Scientist: The target is an HMA domain-containing protein from Microbacterium testaceum, possibly just one domain of it. Where is the site?

Colleague: It spans helical surface and neighbouring loops, mixing charged side chains with small residues and exposed backbone. All structures and binding outcomes here are computational estimates, not measurements.

Scientist: The target sequence is MELGRTASTPSAGGCGDSCGCGDSAAASVSAPAATPNDVLHVEGMTCDHCVRAVTEELSALDGLEVVRVDLRSGEPSLVRIARTTAVSDDDIAAAIDEAGYSLVR

The starting minibinder, our first template, is SMLNIIKRMISDFNLKIEKEKYRVYDESRAVLLKIKIGDIRIFINFEMYYKGYYDININIKHDGRMYTFYAEGASEEEIKFVVFMAFLKVRLLQ

Structure prediction before any mutation:
């Protein structure tokens, strides 16, 4: 049973208004201890087109498949992936950064 | 087109597009624009629906922080406003 991982990673601030700015400093709560593949917490995703963009960038990594994306407004979105051991955490973080989002923990 | 308006605004703010990735979907067209100025990185995800509305997401990365500006189902005027506000933020970070 996972108590949740530490949430001491800082979150960036910044906000629009009528056009929405969902940046919140609240720490993420880990998903329940069901047996998922990997669940990534990704900041900066606001719309369905963001989901397509991040899926394409992650899928470009050989040995990684995006299983689903749960878009969450005002908090990091959840990106469930399946990967081989050839795909490192650094590869994933770099791909998300290159797509214009942020992997958080 | 709305994309040309956004590109004009980029130029008006003395910003340069480093990478542009364009996609066509059944109901829309989408573009990712990557802009770098100094140590500020700007990512614009813009979708133009054939029915005449738009989605936009703008992420500005600087100093380990990220600032997000966005609109869904937006009009031309709402897109211009969001882009302008995002680019003002870029100016303040410089």
């Amino acid at each position: 049973m996972e108590l949740g991982r530490t949430a001491s990673t800082p979150s960036a601030g910044g906000c629009g208004d009528s056009c929405g700015c969902g940046d919140s400093a609240a720490a993420s709560v880990s998903a329940p201890a069901a047996t998922p593949n990997d669940v990534l917490h990704v900041e900066g995703m606001t719309c369905d087109h963001c989901v397509r963009a991040v899926t394409e960038e992650l899928s470009a990594l050989d040995g990684l498949e995006v299983v689903r994306v749960d878009l969450r407004s005002g908090e990091p979105s959840l990106v469930r992936i399946a990967r081989t051991t050839a795909v490192s955490d650094d590869d994933i973080a770099a791909a998300i950064d290159e797509a214009g989002y942020s992997l958080v923990r | 087109s709305m994309l040309n308006i956004i590109k004009r605004m980029i130029s008006d703010f003395n910003l340069k597009i480093e990478k542009e990735k364009y996609r066509v979907y059944d109901e829309s067209r989408a573009v990712l624009l990557k802009i770098k100025i100094g140590d500020i990185r700007i990512f614009i995800n813009f979708e133009m629906y054939y029915k005449g509305y738009y989605d936009i997401n703008i992420n500005i990365k600087h100093d380990g922080r990220m600032y997000t500006f966005y609109a869904e189902g937006a009009s031309e005027e709402e897109i211009k406003f969001v882009v302008f506000m995002a680019f003002l933020k870029v100016r303040l970070l410089q």

How do they meet?

Colleague: Mainly through the binder's strands, which face the target's loop around Gly44, its helical His49, Arg52 and Glu56, and its stretch from Asp97 to Tyr101. Each variant is compared with the template, the best design so far.

Scientist: Should I expect Ala30→Asn + Asp39→Ser + Met66→Ile to boost binding?

Colleague: No, expect essentially no change. On strand 2, Asn30 adds a hydrogen bond to the target's Arg52, but the binder's Glu47 loses its salt bridge there. Loop position 39 stays out of contact. On strand 5, Ile66 keeps methionine's packing against the target's Glu43 and Tyr101, though not Gly44. Gains and losses may cancel.

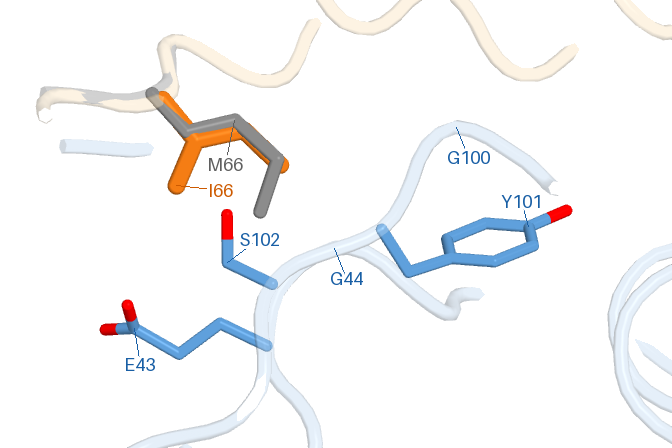
Met66→Ile near the target's Glu43, Gly44 and Tyr101, with the old side chain gray, the new one orange and target residues blue. In every panel, a dashed line is a polar contact in that particular model; the text counts only contacts that most of the models share.

Scientist: Classify the predicted effect of Phe43→Leu, on strand 3: enhancing, neutral or detrimental?

Colleague: Detrimental. Phenylalanine covers the target's Ala99 and Gly100, while leucine reaches only Gly100. The binder shifts, and its Lys34 loses a hydrogen bond to the target's Glu98 backbone. A broad ring probably suits this patch of small residues.

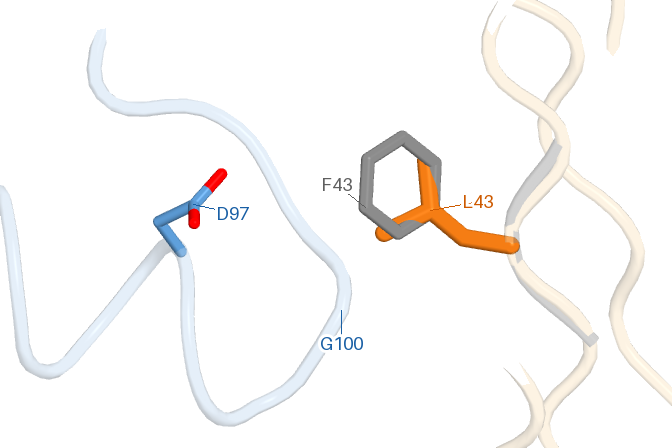
Phe43→Leu beside the target's Asp97 and Gly100.

Scientist: Does Lys21→Tyr + Asn57→Asp + Phe81→Trp improve predicted binding?

Colleague: No, it is a large regression, with no reliable bound structure. Lys21 on strand 1 only grazes the target, and Phe81 in helix 2 has no lasting contact. Asn57, on strand 4, hydrogen-bonds to the target's Thr46 and Gly44 backbone and rests against Cys50. Aspartate cannot donate hydrogen bonds as the amide does, which makes it a suspect, though three mutations arrive together.

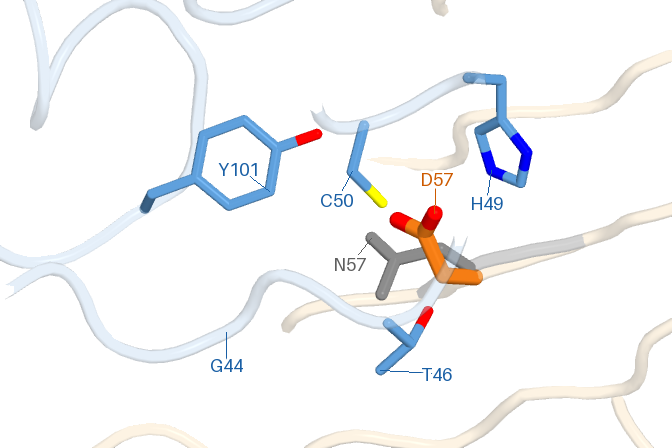
Asn57→Asp, overlaid on the template's pose, near the target's Gly44, Thr46 and Cys50.

Scientist: Verdict on Phe87→Leu, in helix 2?

Colleague: Neutral, by prediction. Neither residue holds a contact with the target, so the smaller hydrophobic side chain seems tolerated even though the pose moves.

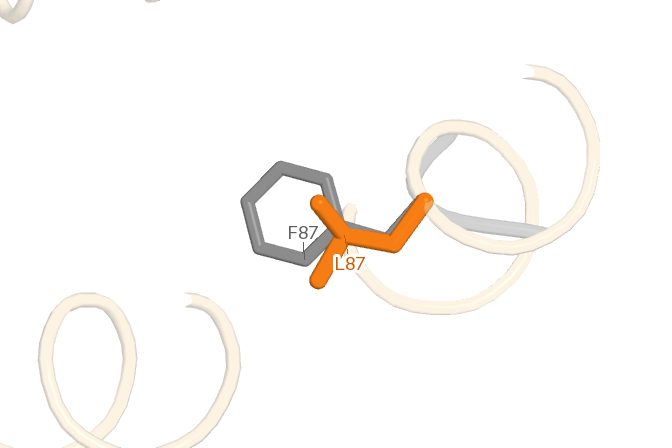
Phe87→Leu, with no target residue close enough to draw.

Scientist: Should I expect a boost from Met66→Tyr?

Colleague: No, expect a decline. Tyrosine keeps methionine's packing partners and adds hydrogen bonds to the target's backbone at Ser8, Gly100 and Ser102. But the binder moves, and its Lys34 and Lys61 lose their backbone bonds to the target's Glu98 and Tyr101. Accommodating the ring may cost more than its new contacts return.

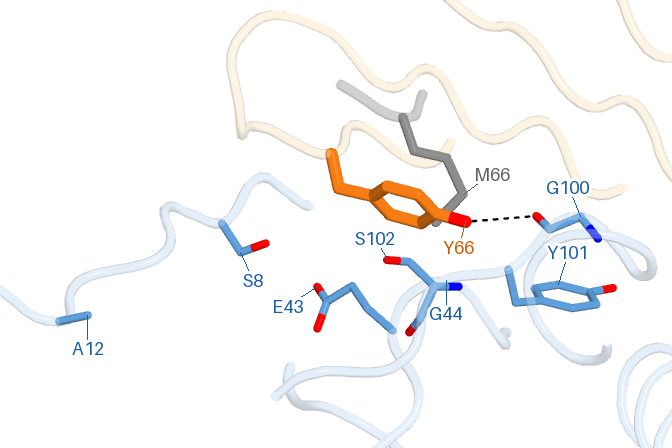
Met66→Tyr among the target's Ser8, Glu43, Gly44, Tyr101 and Ser102.

Scientist: How would you classify Asn45→Gln, on strand 3?

Colleague: Neutral for predicted affinity. Both amides lie against the target's His49 and hydrogen-bond to its Tyr101. A shift in pose apparently absorbs the extra length.

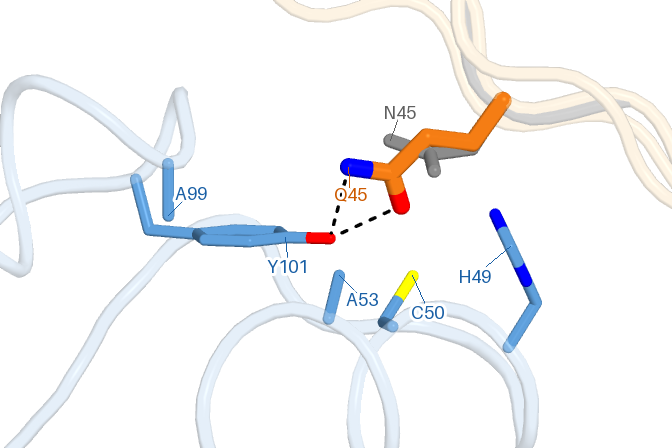
Asn45→Gln near the target's His49 and Tyr101.

Scientist: Is Asn57→Lys an improvement?

Colleague: No, a severe predicted regression, and no credible pose emerges. This time the mutation stands alone. A long, charged lysine presumably cannot fit where the short, neutral amide bonds to the target's Gly44 and Thr46. That also strengthens the suspicion against aspartate here.

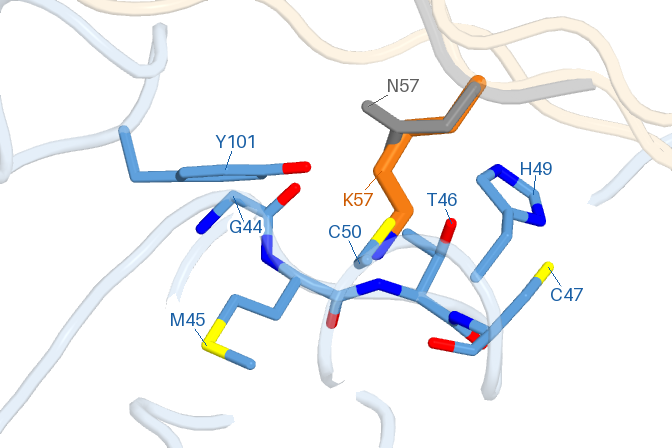
Asn57→Lys, overlaid on the template's pose, near the target's Gly44, Thr46 and Cys50.

Scientist: Your verdict on Tyr70→Gln, on strand 5?

Colleague: Detrimental in the model. Glutamine still touches the target's Thr46, as tyrosine does, but the binder's Asn57 loses its bond to the target's Gly44 backbone. The ring may help seat the binder against this loop.

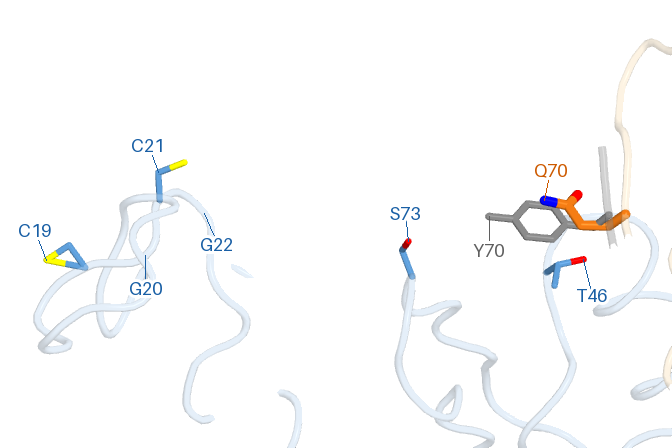
Tyr70→Gln near the target's Thr46 and Cys19 to Gly22.

Scientist: Should I expect Tyr70→Met to strengthen binding?

Colleague: No, expect it to weaken. Contact with the target's Thr46 survives, but the binder's Asn59 and Met66 stop packing against the target's Gly44 and Tyr101, respectively. With both polar and nonpolar flexible chains falling short, tyrosine's rigid shape may be what matters.

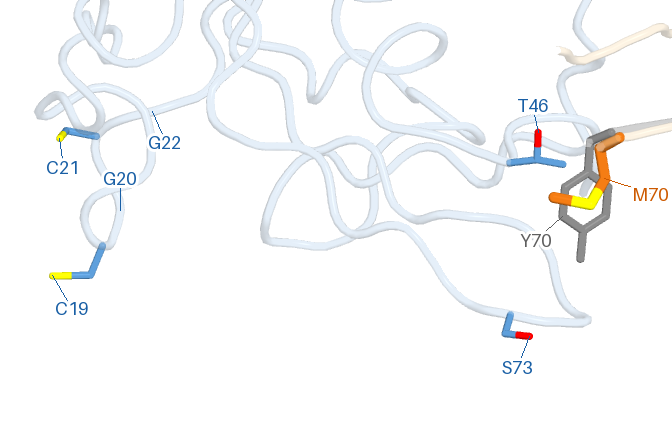
Tyr70→Met near the target's Thr46 and Cys19 to Gly22.

Scientist: Is Phe43→Val enhancing, neutral or detrimental?

Colleague: Detrimental, as computed. Like leucine, valine keeps the target's Gly100 and lets go of Ala99. The binder's Leu32 takes over Ala99 and new salt bridges form, yet its Lys34 again loses the backbone bond to the target's Glu98. Smaller side chains seem to seat this region less well.

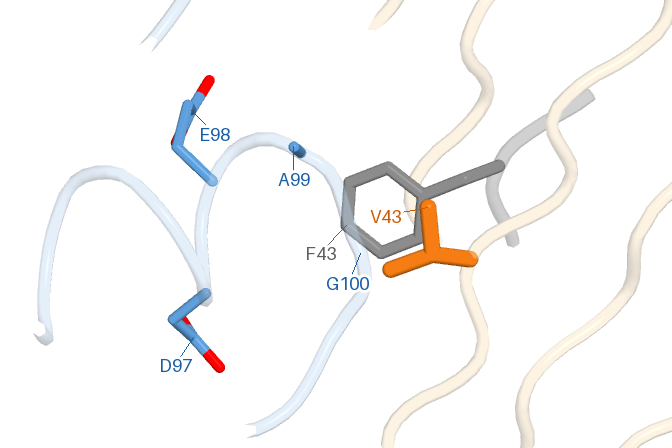
Phe43→Val beside the target's Asp97 to Gly100.

Scientist: Does Arg23→Asp + Asn45→Val + Tyr70→Asn represent an improvement?

Colleague: No, predicted binding falls sharply. On strand 1, Asp23 gives up arginine's salt bridge to the target's Glu56, although the binder's Lys21 steps in. Val45 still touches the target's His49 but cannot hydrogen-bond to Tyr101. Asn70 stays against the target's Thr46, without a ring. Any of these could contribute.

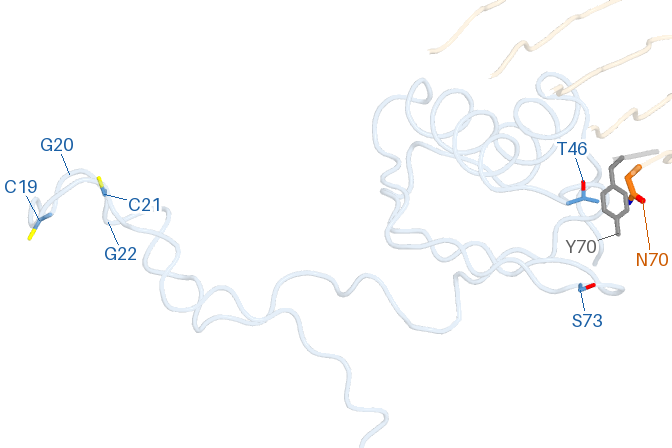
Tyr70→Asn near the target's Thr46 and Cys19 to Gly22.

Scientist: Verdict on Glu27→Asp + Ile35→Leu + Met66→Ile?

Colleague: Predicted to be neutral. Asp27, in a loop, just brushes the target's Arg52, and position 35 on strand 2 remains out of contact. Ile66 again holds the target's Glu43 and Tyr101 without Gly44. These conservative swaps appear to preserve enough of the interface.

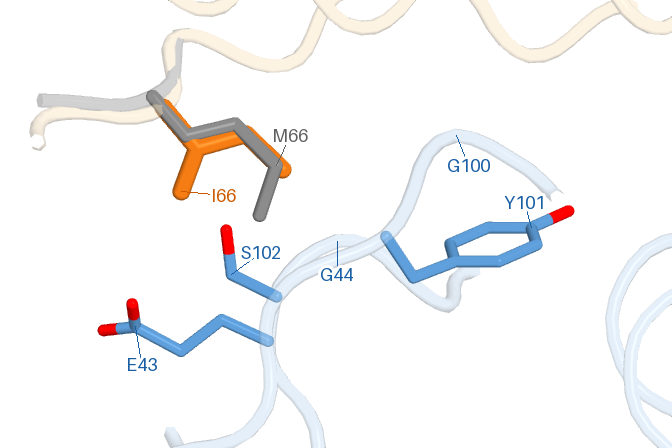
Met66→Ile beside the target's Glu43, Gly44 and Tyr101.

Scientist: Should I expect Ala71→Met, on strand 5, to help?

Colleague: No, expect about the same binding. Neither side chain engages the target consistently, so the added hydrophobic surface seems to go unused.

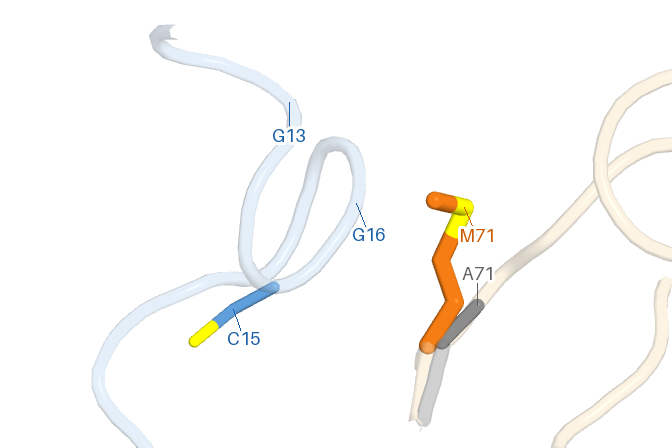
Ala71→Met with the target's Gly13, Cys15 and Gly16.

Scientist: How do you classify Met66→Gln?

Colleague: Detrimental to predicted affinity. Glutamine hydrogen-bonds to the target's Ser102 and Glu43 backbone, but gives up methionine's packing on Glu43, Gly44 and Tyr101. Taken with tyrosine and isoleucine, this suggests a preference for a medium-sized nonpolar side chain.

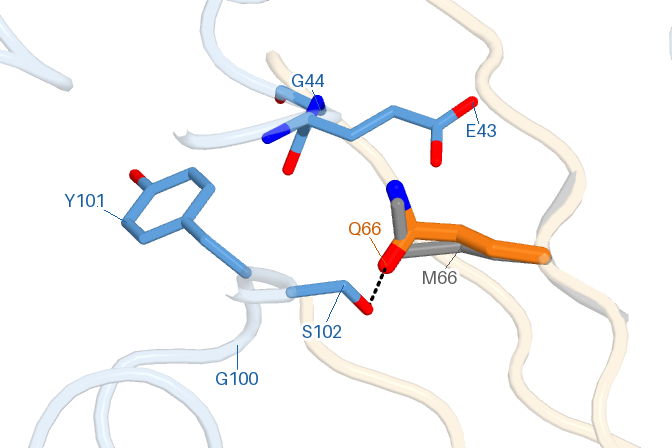
Met66→Gln near the target's Glu43, Tyr101 and Ser102.

Scientist: Does Arg23→Met improve binding?

Colleague: No, it is predicted to be neither better nor worse. Methionine loses arginine's packing and salt bridge with the target's Glu56, but the binder's Lys21 pairs with that glutamate instead. A nearby positive charge may make this arginine dispensable.

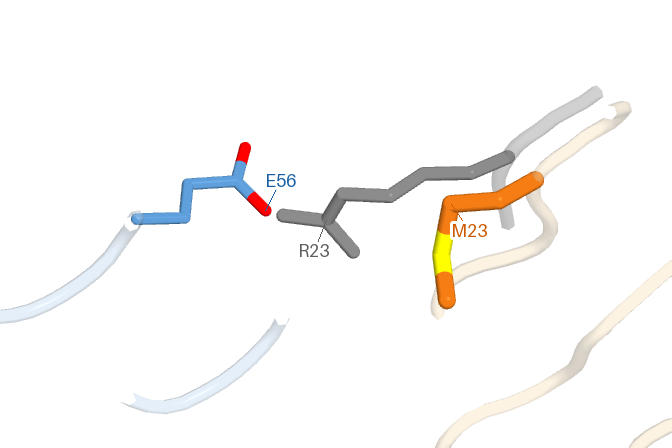
Arg23→Met with the target's Glu56.

Scientist: Verdict on Asp26→Glu + Ala30→Asn + Met66→Ile?

Colleague: Strongly beneficial in the prediction, so this becomes the template. Positions 26 and 30 both come into contact: Glu26, in the loop, hydrogen-bonds through its backbone to the target's Glu56, while Asn30 lies against the target's His49 and bonds to its backbone. Ile66 packs as in earlier variants. The binder's Tyr25 moves from the target's Arg52 to Ala53 and Glu56, suggesting a better fit along that helix. Asn30 and Ile66 were neutral alongside Ser39, so Glu26 may matter, but no variant isolates it.

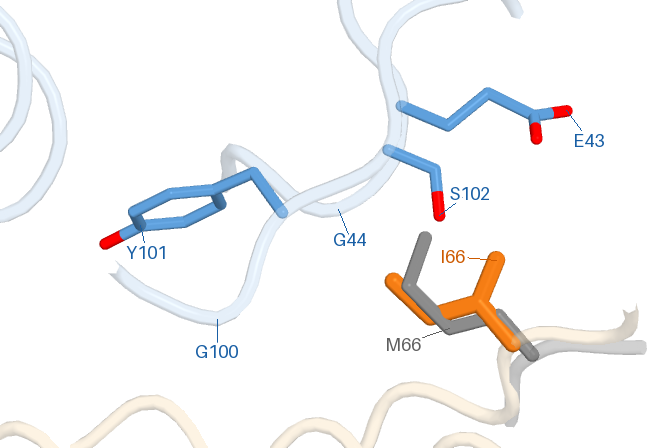
Met66→Ile near the target's Glu43, Gly44 and Tyr101.

Scientist: On that template, should I expect Arg41→Gln, on strand 3, to boost binding?

Colleague: No, expect a steep decline. Arginine forms a salt bridge with the target's Asp97, whereas neutral glutamine finds no steady partner. The binder's Lys34 also loses its bond to the target's Glu98 backbone. The charge pair probably anchors this acidic edge.

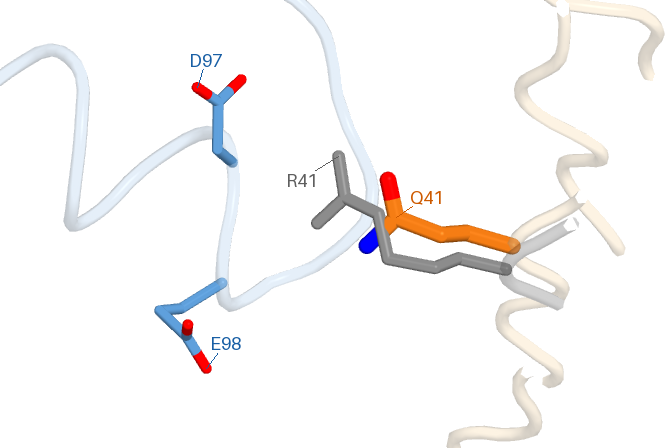
Arg41→Gln near the target's Asp97 and Glu98.

Scientist: Classify Tyr54→Leu, in a loop.

Colleague: Enhancing, by prediction, and it carries forward into the template. Neither residue contacts the target, so direct contacts don't explain the gain. Elsewhere, the binder's Ser28 gains hydrogen bonds to the target's Glu56, while its Arg23 loses the salt bridge there and its Phe43 leaves the target's Ala99. The effect is presumably indirect.

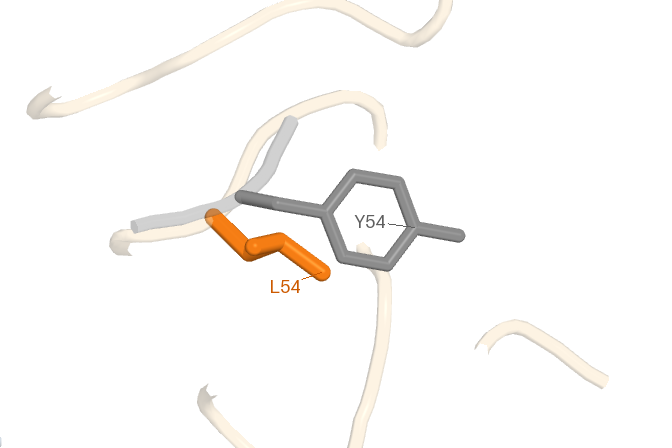
Tyr54→Leu, with no target residue close enough to draw.

Scientist: Is Glu26→Asp + Glu27→Lys + Asn30→Ala an improvement?

Colleague: No, a large predicted regression, so the template stays. All three positions lose contact: 26 and 27 with the target's Glu56, and 30 with its His49. Lysine might seem a better neighbour for Glu56, but Glu27 bonds to it through the backbone despite their like charges. The loop's shape may matter more than its charge, though the three effects cannot be separated.

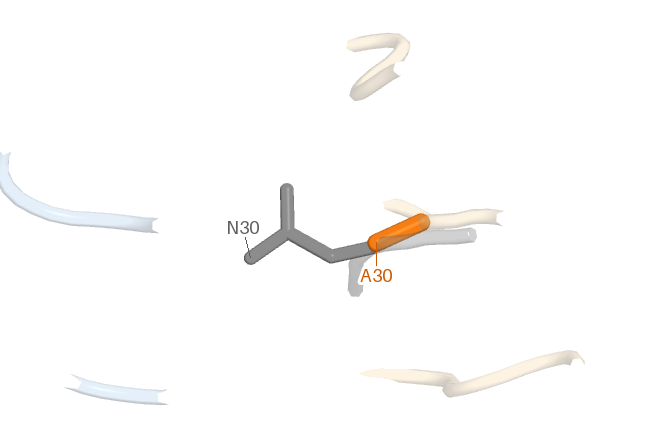
Asn30→Ala, with no target residue close enough to draw.

Scientist: Which design is best overall?

Colleague: The one carrying Asp26→Glu + Ala30→Asn + Tyr54→Leu + Met66→Ile. It is predicted to bind far better than the start, with a confidently modelled interface.

Its sequence is SMLNIIKRMISDFNLKIEKEKYRVYEESRNVLLKIKIGDIRIFINFEMYYKGYLDININIKHDGRIYTFYAEGASEEEIKFVVFMAFLKVRLLQ

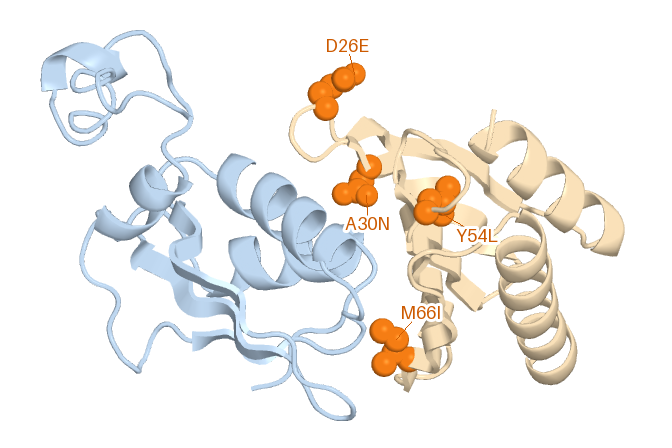
The final complex, with the target pale blue, the binder pale orange and side chains that differ from the start as orange spheres.

Scientist: So what does this target want from a binder?

Colleague: Against the target's Gly44 and Thr46, the predictions favor a short, neutral amide at binder position 57, supported by tyrosine at 70. Along the target's Asp97 to Gly100, they favor arginine at 41 and phenylalanine at 43. The binder's Lys34, Asn59 and Lys61 bond to exposed target backbone, though none is mutated here. Position 66 suits methionine or isoleucine against the target's Glu43 and Tyr101, and position 45 accepts either amide.

On the target's His49 to Glu56 helix, the favored arrangement combines the binder's Glu26, Glu27, Ser28 and Asn30, with much of the bonding involving backbone. Leucine at 54 appears to help indirectly.

The predictions argue against charge at 57, removing the charge at 41, losing the rings at 43 or 70, bulky or polar replacements at 66, and new contacts that come at the cost of established backbone hydrogen bonds.